# Mutating a minibinder against a Zooshikella hydrogenase maturation protease

The target, a hydrogenase maturation protease from Zooshikella, or possibly one domain of it: MLTKEKIVRIICLGNPLHGDDGIGFHIFNRLQHQYTWPPHIELIDGGTGGITLIPCFFHCHKVIMIDAVNNPSQAGQLTCYLNIDPHLFSETLVNNRAFEHGGNVTSLLELLTLSGAPTPCIDIVTIAGCNFNAYNHQLSEAVSHRLPTICAKLYKMICK

The starting binder, 64 residues long: MSNYSYYQIYLYEDDKKITLLIYNKSEDDEELVGQGEFSPDQLDEVYDFIFELAENKTVVALNI

Backbone model:
Amino acid sequence: MLTKEKIVRIICLGNPLHGDDGIGFHIFNRLQHQYTWPPHIELIDGGTGGITLIPCFFHCHKVIMIDAVNNPSQAGQLTCYLNIDPHLFSETLVNNRAFEHGGNVTSLLELLTLSGAPTPCIDIVTIAGCNFNAYNHQLSEAVSHRLPTICAKLYKMICK
Amino acid sequence: MSNYSYYQIYLYEDDKKITLLIYNKSEDDEELVGQGEFSPDQLDEVYDFIFELAENKTVVALNI
């Protein structure tokens, strides 16, 4: 029997029509189709985010947001920011270069803090991308090559 | 306004061992404050340690 206190929601963010901004979409599809998840873990295709995702933060233990960041020198690098306080997010991470392109995550957390609702534990997962061209519907080779490894590492960490 | 610091953790994993490096990182400085090697079958315990560190910090950045 699942209780809301144990639910973990994984929200994959990004626009698959904009090159490496599609990393979240490709991670969602790979995690959904190639892995088996315990019933307390919910995978969500979050698309480009927005206010419609705010309910995903309610009645759960943890939310994990997955998004691309524009960091060409680290293309394919997987970084996890653990136990983020959304009320201090802008002061804490606003000067962090890893979030210069992470507008989906930033916007969503700002909306969450404005809502005044109690927040779960929040983790942010970033994958560095190097090509965010609006007319490119494919991941860069650097990112695409890392995708299977990224998903395997995420699965081990989340399901431990 | 404040000078913000956080833990930057690197976790390296191969067939033979797990290597963990922990830095206290700020805008202008980075100091190694911990490190260790573990057997591959201790990965769950290594993650438990990392998550415990994160409970008392605003940001723990984990590179894997």

The site spans the target's strand from Q77 to L82, the residues that follow it, and a nearby patch formed by K153, K156, M157 and K160. The binder's fourth strand pairs with the target strand through backbone hydrogen bonds: V60 with L82, L62 with C80, and I64 with L78. The binder's helix lays Y47 and F51 against the target's M157 and K160.

Every structure and binding outcome here is computed rather than measured. Each round mutates the reference, the best design so far, and is compared with it.

## Round 1: Y4R and D48E

Problem: Are Y4R and D48E mutations I'd regret ordering?

Solution: Not really; predicted binding is about the same. In a binder loop, Y4 rests against the target's T92, whereas arginine only grazes L88 and E91. On the helix, E48 still touches the target's K160 but lacks the salt bridge D48 makes. Neither original contact appears essential, and the reference stays.

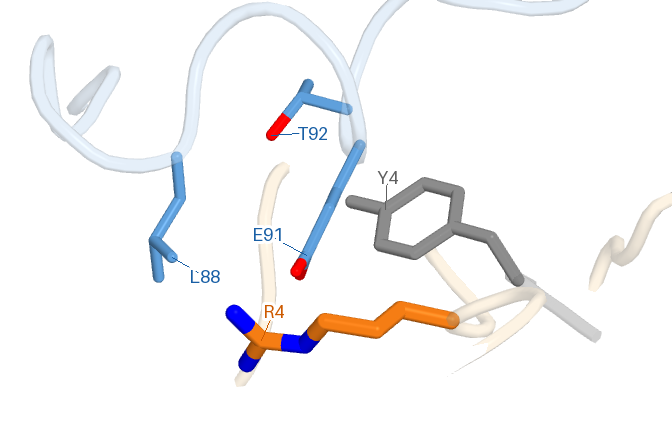
Y4R near the target's L88, E91 and T92, with the old side chain gray, the new one orange and target residues blue. Throughout, dashed lines are the polar contacts of just the one model drawn; the text goes by what most predictions agree on, which may be fewer bonds.

## Round 2: E55L and A61E

Problem: Would E55L and A61E be considered affinity-maturing changes?

Solution: No, predicted affinity stays flat. Helix position 55 only brushes the target's N83, whether glutamate or leucine. On the pairing strand, E61 keeps alanine's contact with the target's Y81 and also reaches T79, but the pair brings no net gain and is dropped.

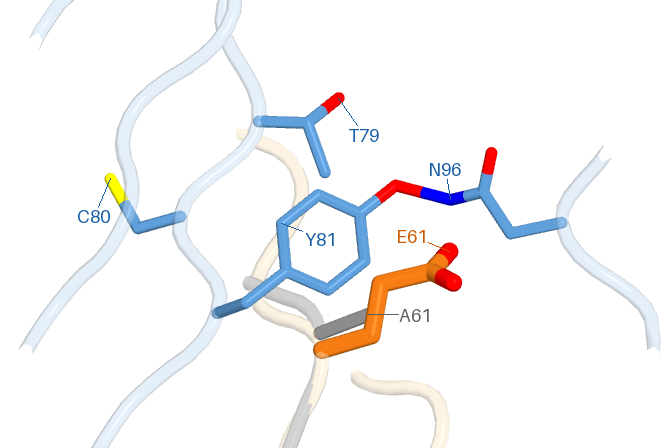
A61E with the target's T79, C80, Y81 and N96.

## Round 3: V60D

Problem: Does V60D undermine what the reference already does well?

Solution: Yes, predicted binding is far worse. V60 hydrogen-bonds to the target's L82 through its backbone and leans on it with its side chain. With aspartate, no reliable bound arrangement emerges. A charge probably sits poorly against leucine, and aspartate also tends to disfavor strands.

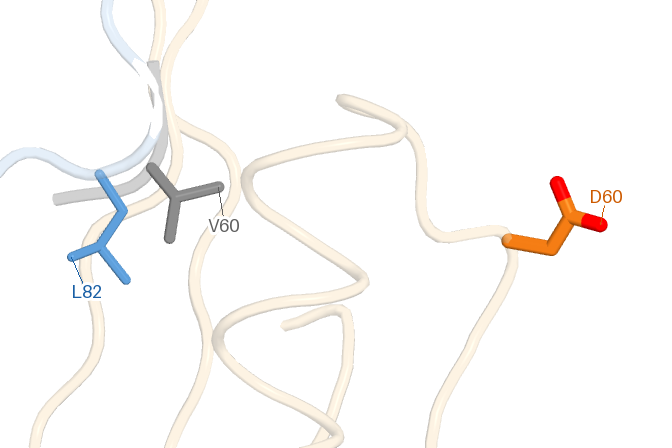
V60D laid onto the earlier design's pose, beside the target's L82.

## Round 4: D48N

Problem: Would I regret ordering D48N?

Solution: Not really; modelled binding hardly changes. The salt bridge to the target's K160 becomes a hydrogen bond, and the binder's I64 loses its backbone hydrogen bond to K153. A neutral polar group seems sufficient at 48, though the reference keeps aspartate.

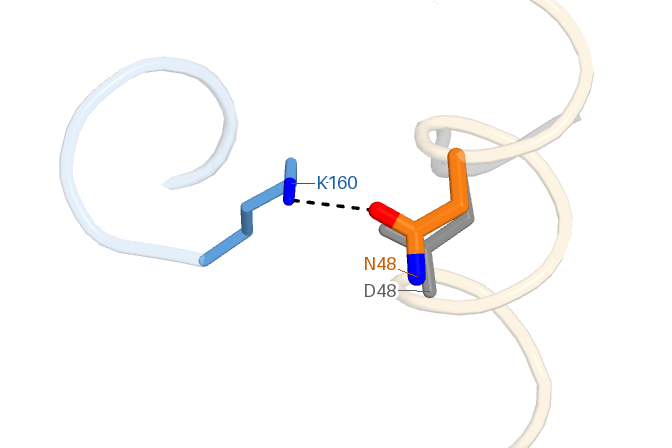
D48N beside the target's K160.

## Round 5: V60E

Problem: Does V60E count as affinity maturation?

Solution: No, it sharply erodes predicted affinity. Valine's contacts with the target's L82 give way to an uncertain placement of the binder. Glutamate is longer than aspartate and better suited to strands, so their shared charge is the likelier trouble.

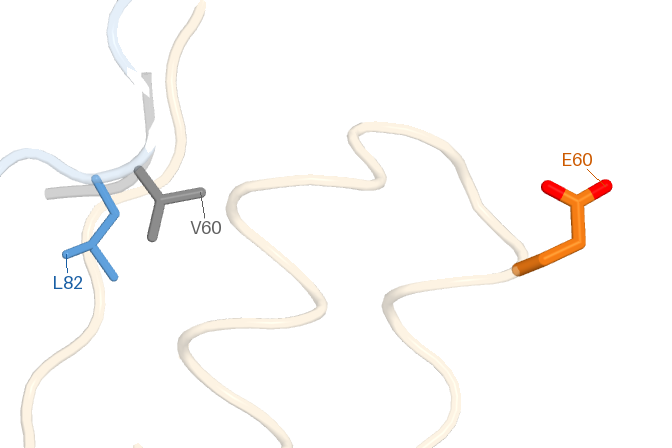
V60E laid onto the earlier design's pose, beside the target's L82.

## Round 6: A54I

Problem: Does A54I undercut the reference's hold on the target?

Solution: Yes, binding is predicted to weaken. The helix residue A54 nestles against the target's L82 while its backbone hydrogen-bonds to N83. With isoleucine, the complex cannot be modelled with confidence. Since both side chains are nonpolar, crowding is a plausible cause.

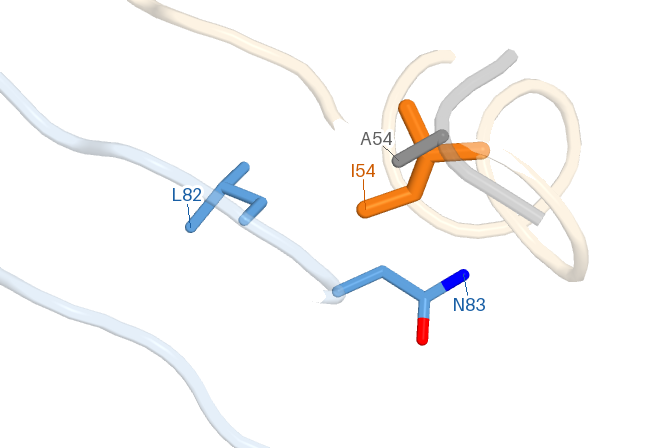
A54I with the target's L82 and N83.

## Round 7: A54K

Problem: Is A54K an order I'd come to regret?

Solution: Probably; predicted binding gets much worse. Alanine's close approach to the target's L82 and N83 is replaced by no dependable pose. Lysine brings both length and charge to a spot that may have little room.

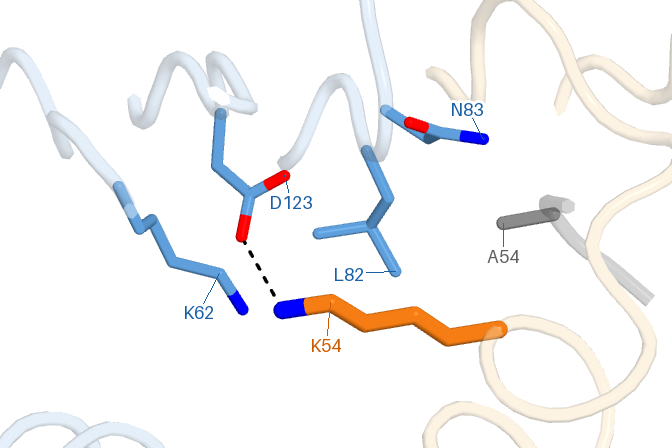
A54K with the target's K62, L82, N83 and D123.

## Round 8: Y4G

Problem: Would Y4G mature affinity?

Solution: No, computed affinity holds about level. Removing the ring leaves this loop position in only faint contact with the target's T92. As round 1 suggests, the tyrosine seems to contribute little here.

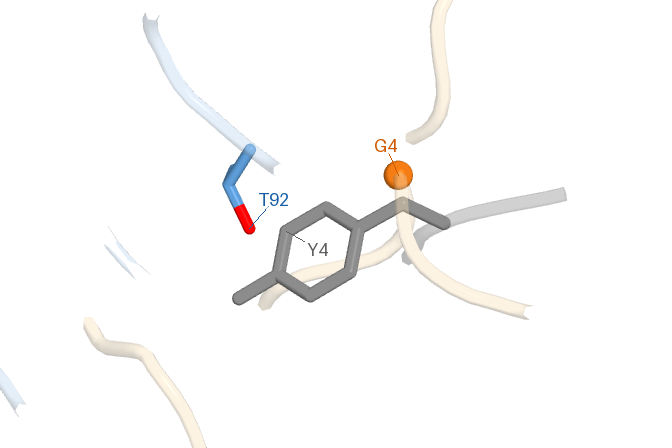
Y4G near the target's T92.

## Round 9: Y6W

Problem: Does Y6W undermine the reference's strengths?

Solution: No, it keeps pace in the predictions. On the binder's first strand, Y6 just skims the target's N96, while the larger tryptophan settles against L93. Meanwhile, the binder's Y4 loses its contact with T92, so one contact may simply replace another. Tyrosine stays.

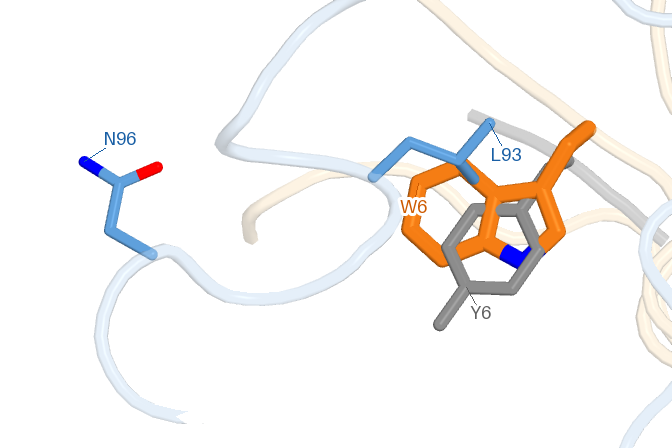
Y6W with the target's L93 and N96.

## Round 10: A54D

Problem: Would ordering A54D be a cause for regret?

Solution: Probably; expected binding gets worse. Alanine's fit against the target's L82 and N83 again gives way to an unresolved pose. Nonpolar, positive and negative replacements all fare poorly, and all are bigger than alanine, which points to limited space.

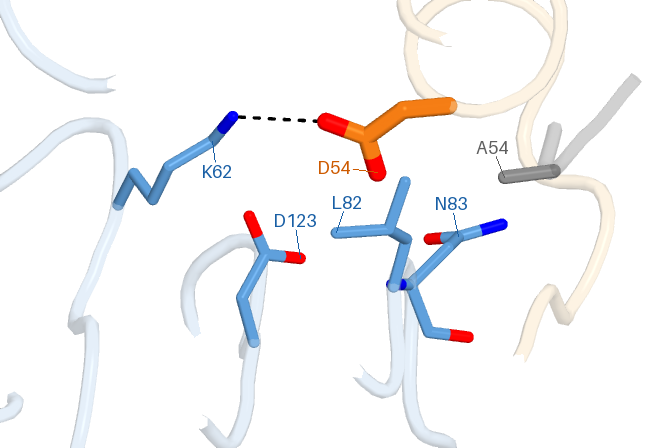
A54D with the target's K62, L82, N83 and D123.

## Round 11: F51Y and V59I

Problem: Are F51Y and V59I affinity-maturing mutations?

Solution: No, predicted affinity stays roughly flat. Y51 keeps phenylalanine's contacts with the target's L82 and K160 but loses M157. On the pairing strand, V59 lies against the target's I84 and T92, whereas I59 only grazes L82 and I84. The binder's Y4 also parts from T92, and its I64 from K153. These losses seem tolerable, but the pair is not kept.

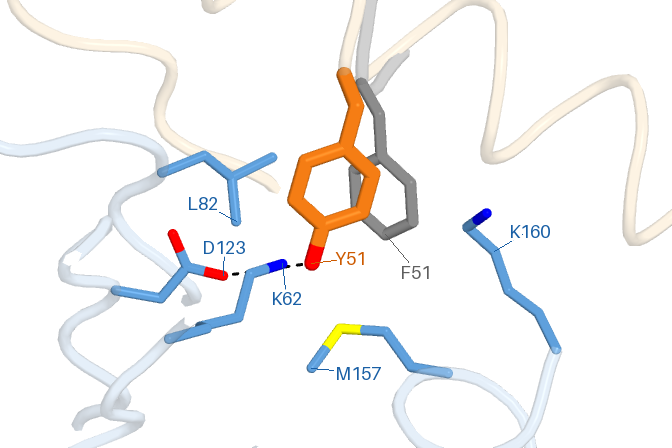
F51Y with the target's K62, L82, D123, M157 and K160.

## Round 12: E13M and V59P

Problem: Do E13M and V59P undo what the reference does well?

Solution: No, modelled binding keeps pace. On the first strand, E13's salt bridge with the target's K156 is exchanged for methionine's contact with K153. P59 gives up the target's I84 and T92 without finding a lasting partner, and the binder's I64 loses its bond to K153. Neither original side chain looks indispensable, and the reference stands.

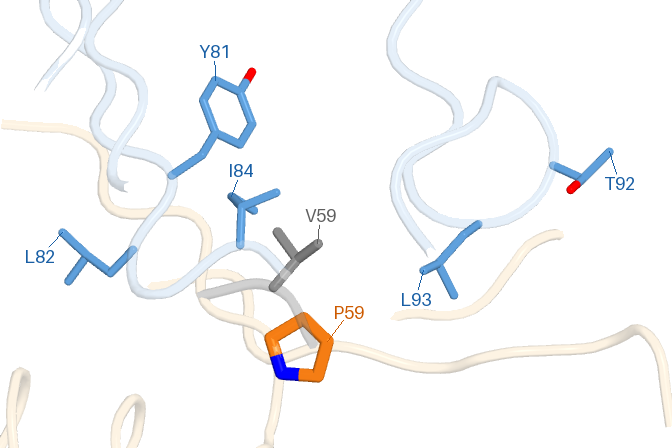
V59P with the target's Y81, L82, I84, T92 and L93.

## Round 13: K57I

Problem: Is K57I something I'd regret ordering?

Solution: Probably; predicted binding gets worse. In the loop before the pairing strand, K57 lightly touches the target's N83, while isoleucine makes no consistent target contact. The binder's Y4 loses T92 and its I64 loses K153, but those losses are tolerated in round 11. The contacts do not explain this decline.

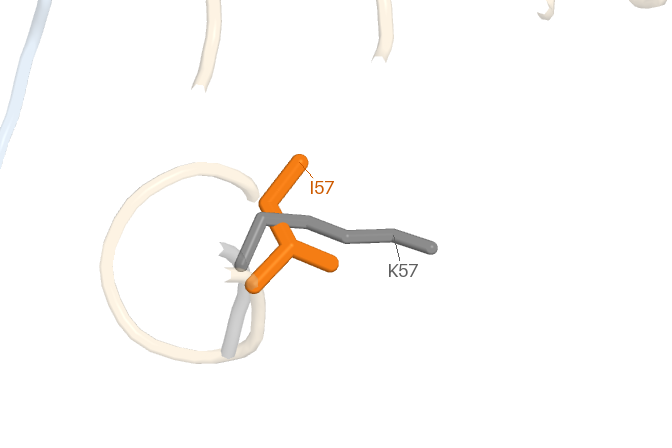
K57I, with no target residue close enough to be drawn.

## Round 14: L62T

Problem: Would L62T be considered an affinity-maturing change?

Solution: Yes, predicted affinity rises greatly, and this design becomes the reference. L62 pairs with the backbone of the target's C80, whereas T62 lies against T79. The binder's V60 leaves L82 for Y81, A61 leaves Y81, and N63 now pairs with L78. Elsewhere, the binder's D44 gains a salt bridge with K156, Y4 reaches L88 and Y6 reaches T92.

The strand appears to slip by one residue. Because side chains alternate sides along a strand, this changes the surface each one meets. Threonine, polar and comfortable in strands, may favor the new alignment, so the gain probably reflects the whole rearrangement.

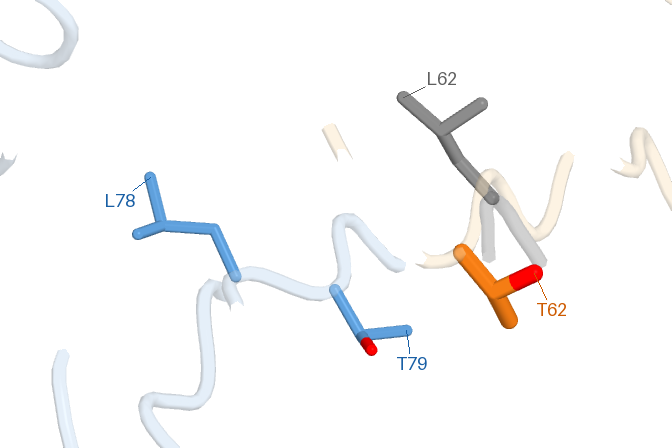
L62T with the target's L78 and T79, the old binder laid onto the new pose.

## Round 15: V60I and N63L

Problem: Do V60I and N63L undermine what the reference does well?

Solution: No, they build on it, improving predicted binding, and the reference takes up both. I60 keeps valine's contact with the target's Y81. L63 retains the backbone pairing with the target's L78 and adds side-chain contact with L78 and M157, nonpolar neighbors that suit leucine.

The binder's V59 gains contact with L82 and its T62 with Q77, while Y6 leaves T92 and I64 lets go of L78. The added nonpolar packing may explain the improvement, but neither mutation is tested alone.

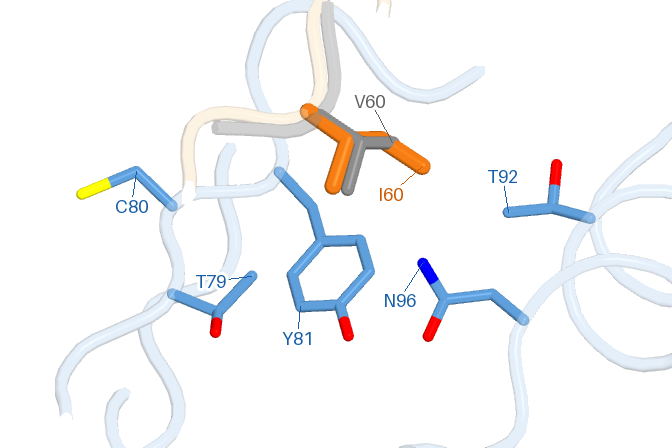
V60I with the target's T79, C80, Y81, T92 and N96.

## Round 16: I60T and A61D

Problem: Would I regret ordering I60T and A61D?

Solution: Probably; predicted binding gets far worse. In the reference, I60 rests on the target's Y81 and A61 pairs with the backbone of C80. The variant has no trustworthy pose. Glutamate is tolerated at 61 in round 2, but the shifted strand may now turn an acid toward nonpolar surface. Threonine may also cover Y81 less well, and the two effects cannot be separated.

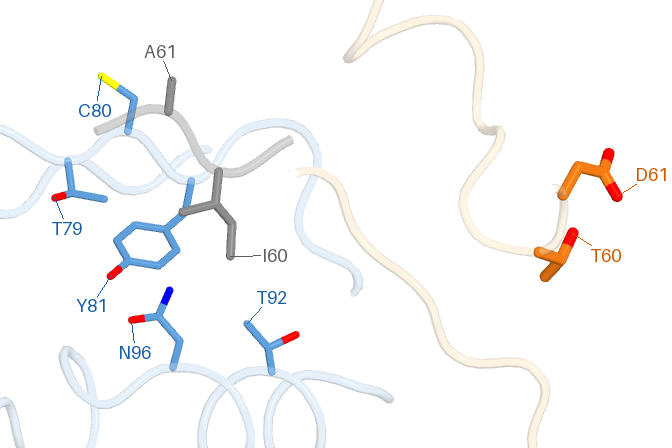
I60T and A61D laid onto the earlier design's pose, with the target's T79, C80, Y81, T92 and N96.

## The final design

The best design overall comes from round 15 and carries V60I, L62T and N63L. It has a confidently modelled interface and is predicted to bind far better than the start.

Its sequence: MSNYSYYQIYLYEDDKKITLLIYNKSEDDEELVGQGEFSPDQLDEVYDFIFELAENKTVIATLI

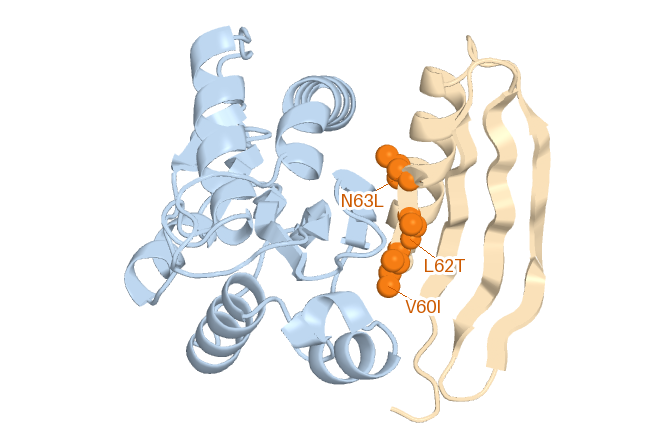
The whole final complex, with the target pale blue, the binder pale orange and side chains that differ from the start as orange spheres.

## What this target wants

The predictions favor a binder strand that pairs positions 59, 61 and 63 with the backbone of the target's L82, C80 and L78. Threonine at 62 goes with this alignment. The best design adds a branched nonpolar side chain at 60 against the target's Y81, and leucine at 63 against L78 and M157.

On the binder's helix, the favored design keeps a small alanine at 54 beside the target's L82 and N83, with aromatic rings at 47 and 51 covering M157 and K160. Its D44 and D48 form salt bridges with the target's K156 and K160, although the charge at 48 appears dispensable in the starting alignment. Binder positions 4 and 6 also tolerate change there, without gain.

In that starting alignment, the predictions disfavor larger side chains at 54, acids at 60 and isoleucine at 57. In the shifted one, they argue against combining threonine at 60 with aspartate at 61.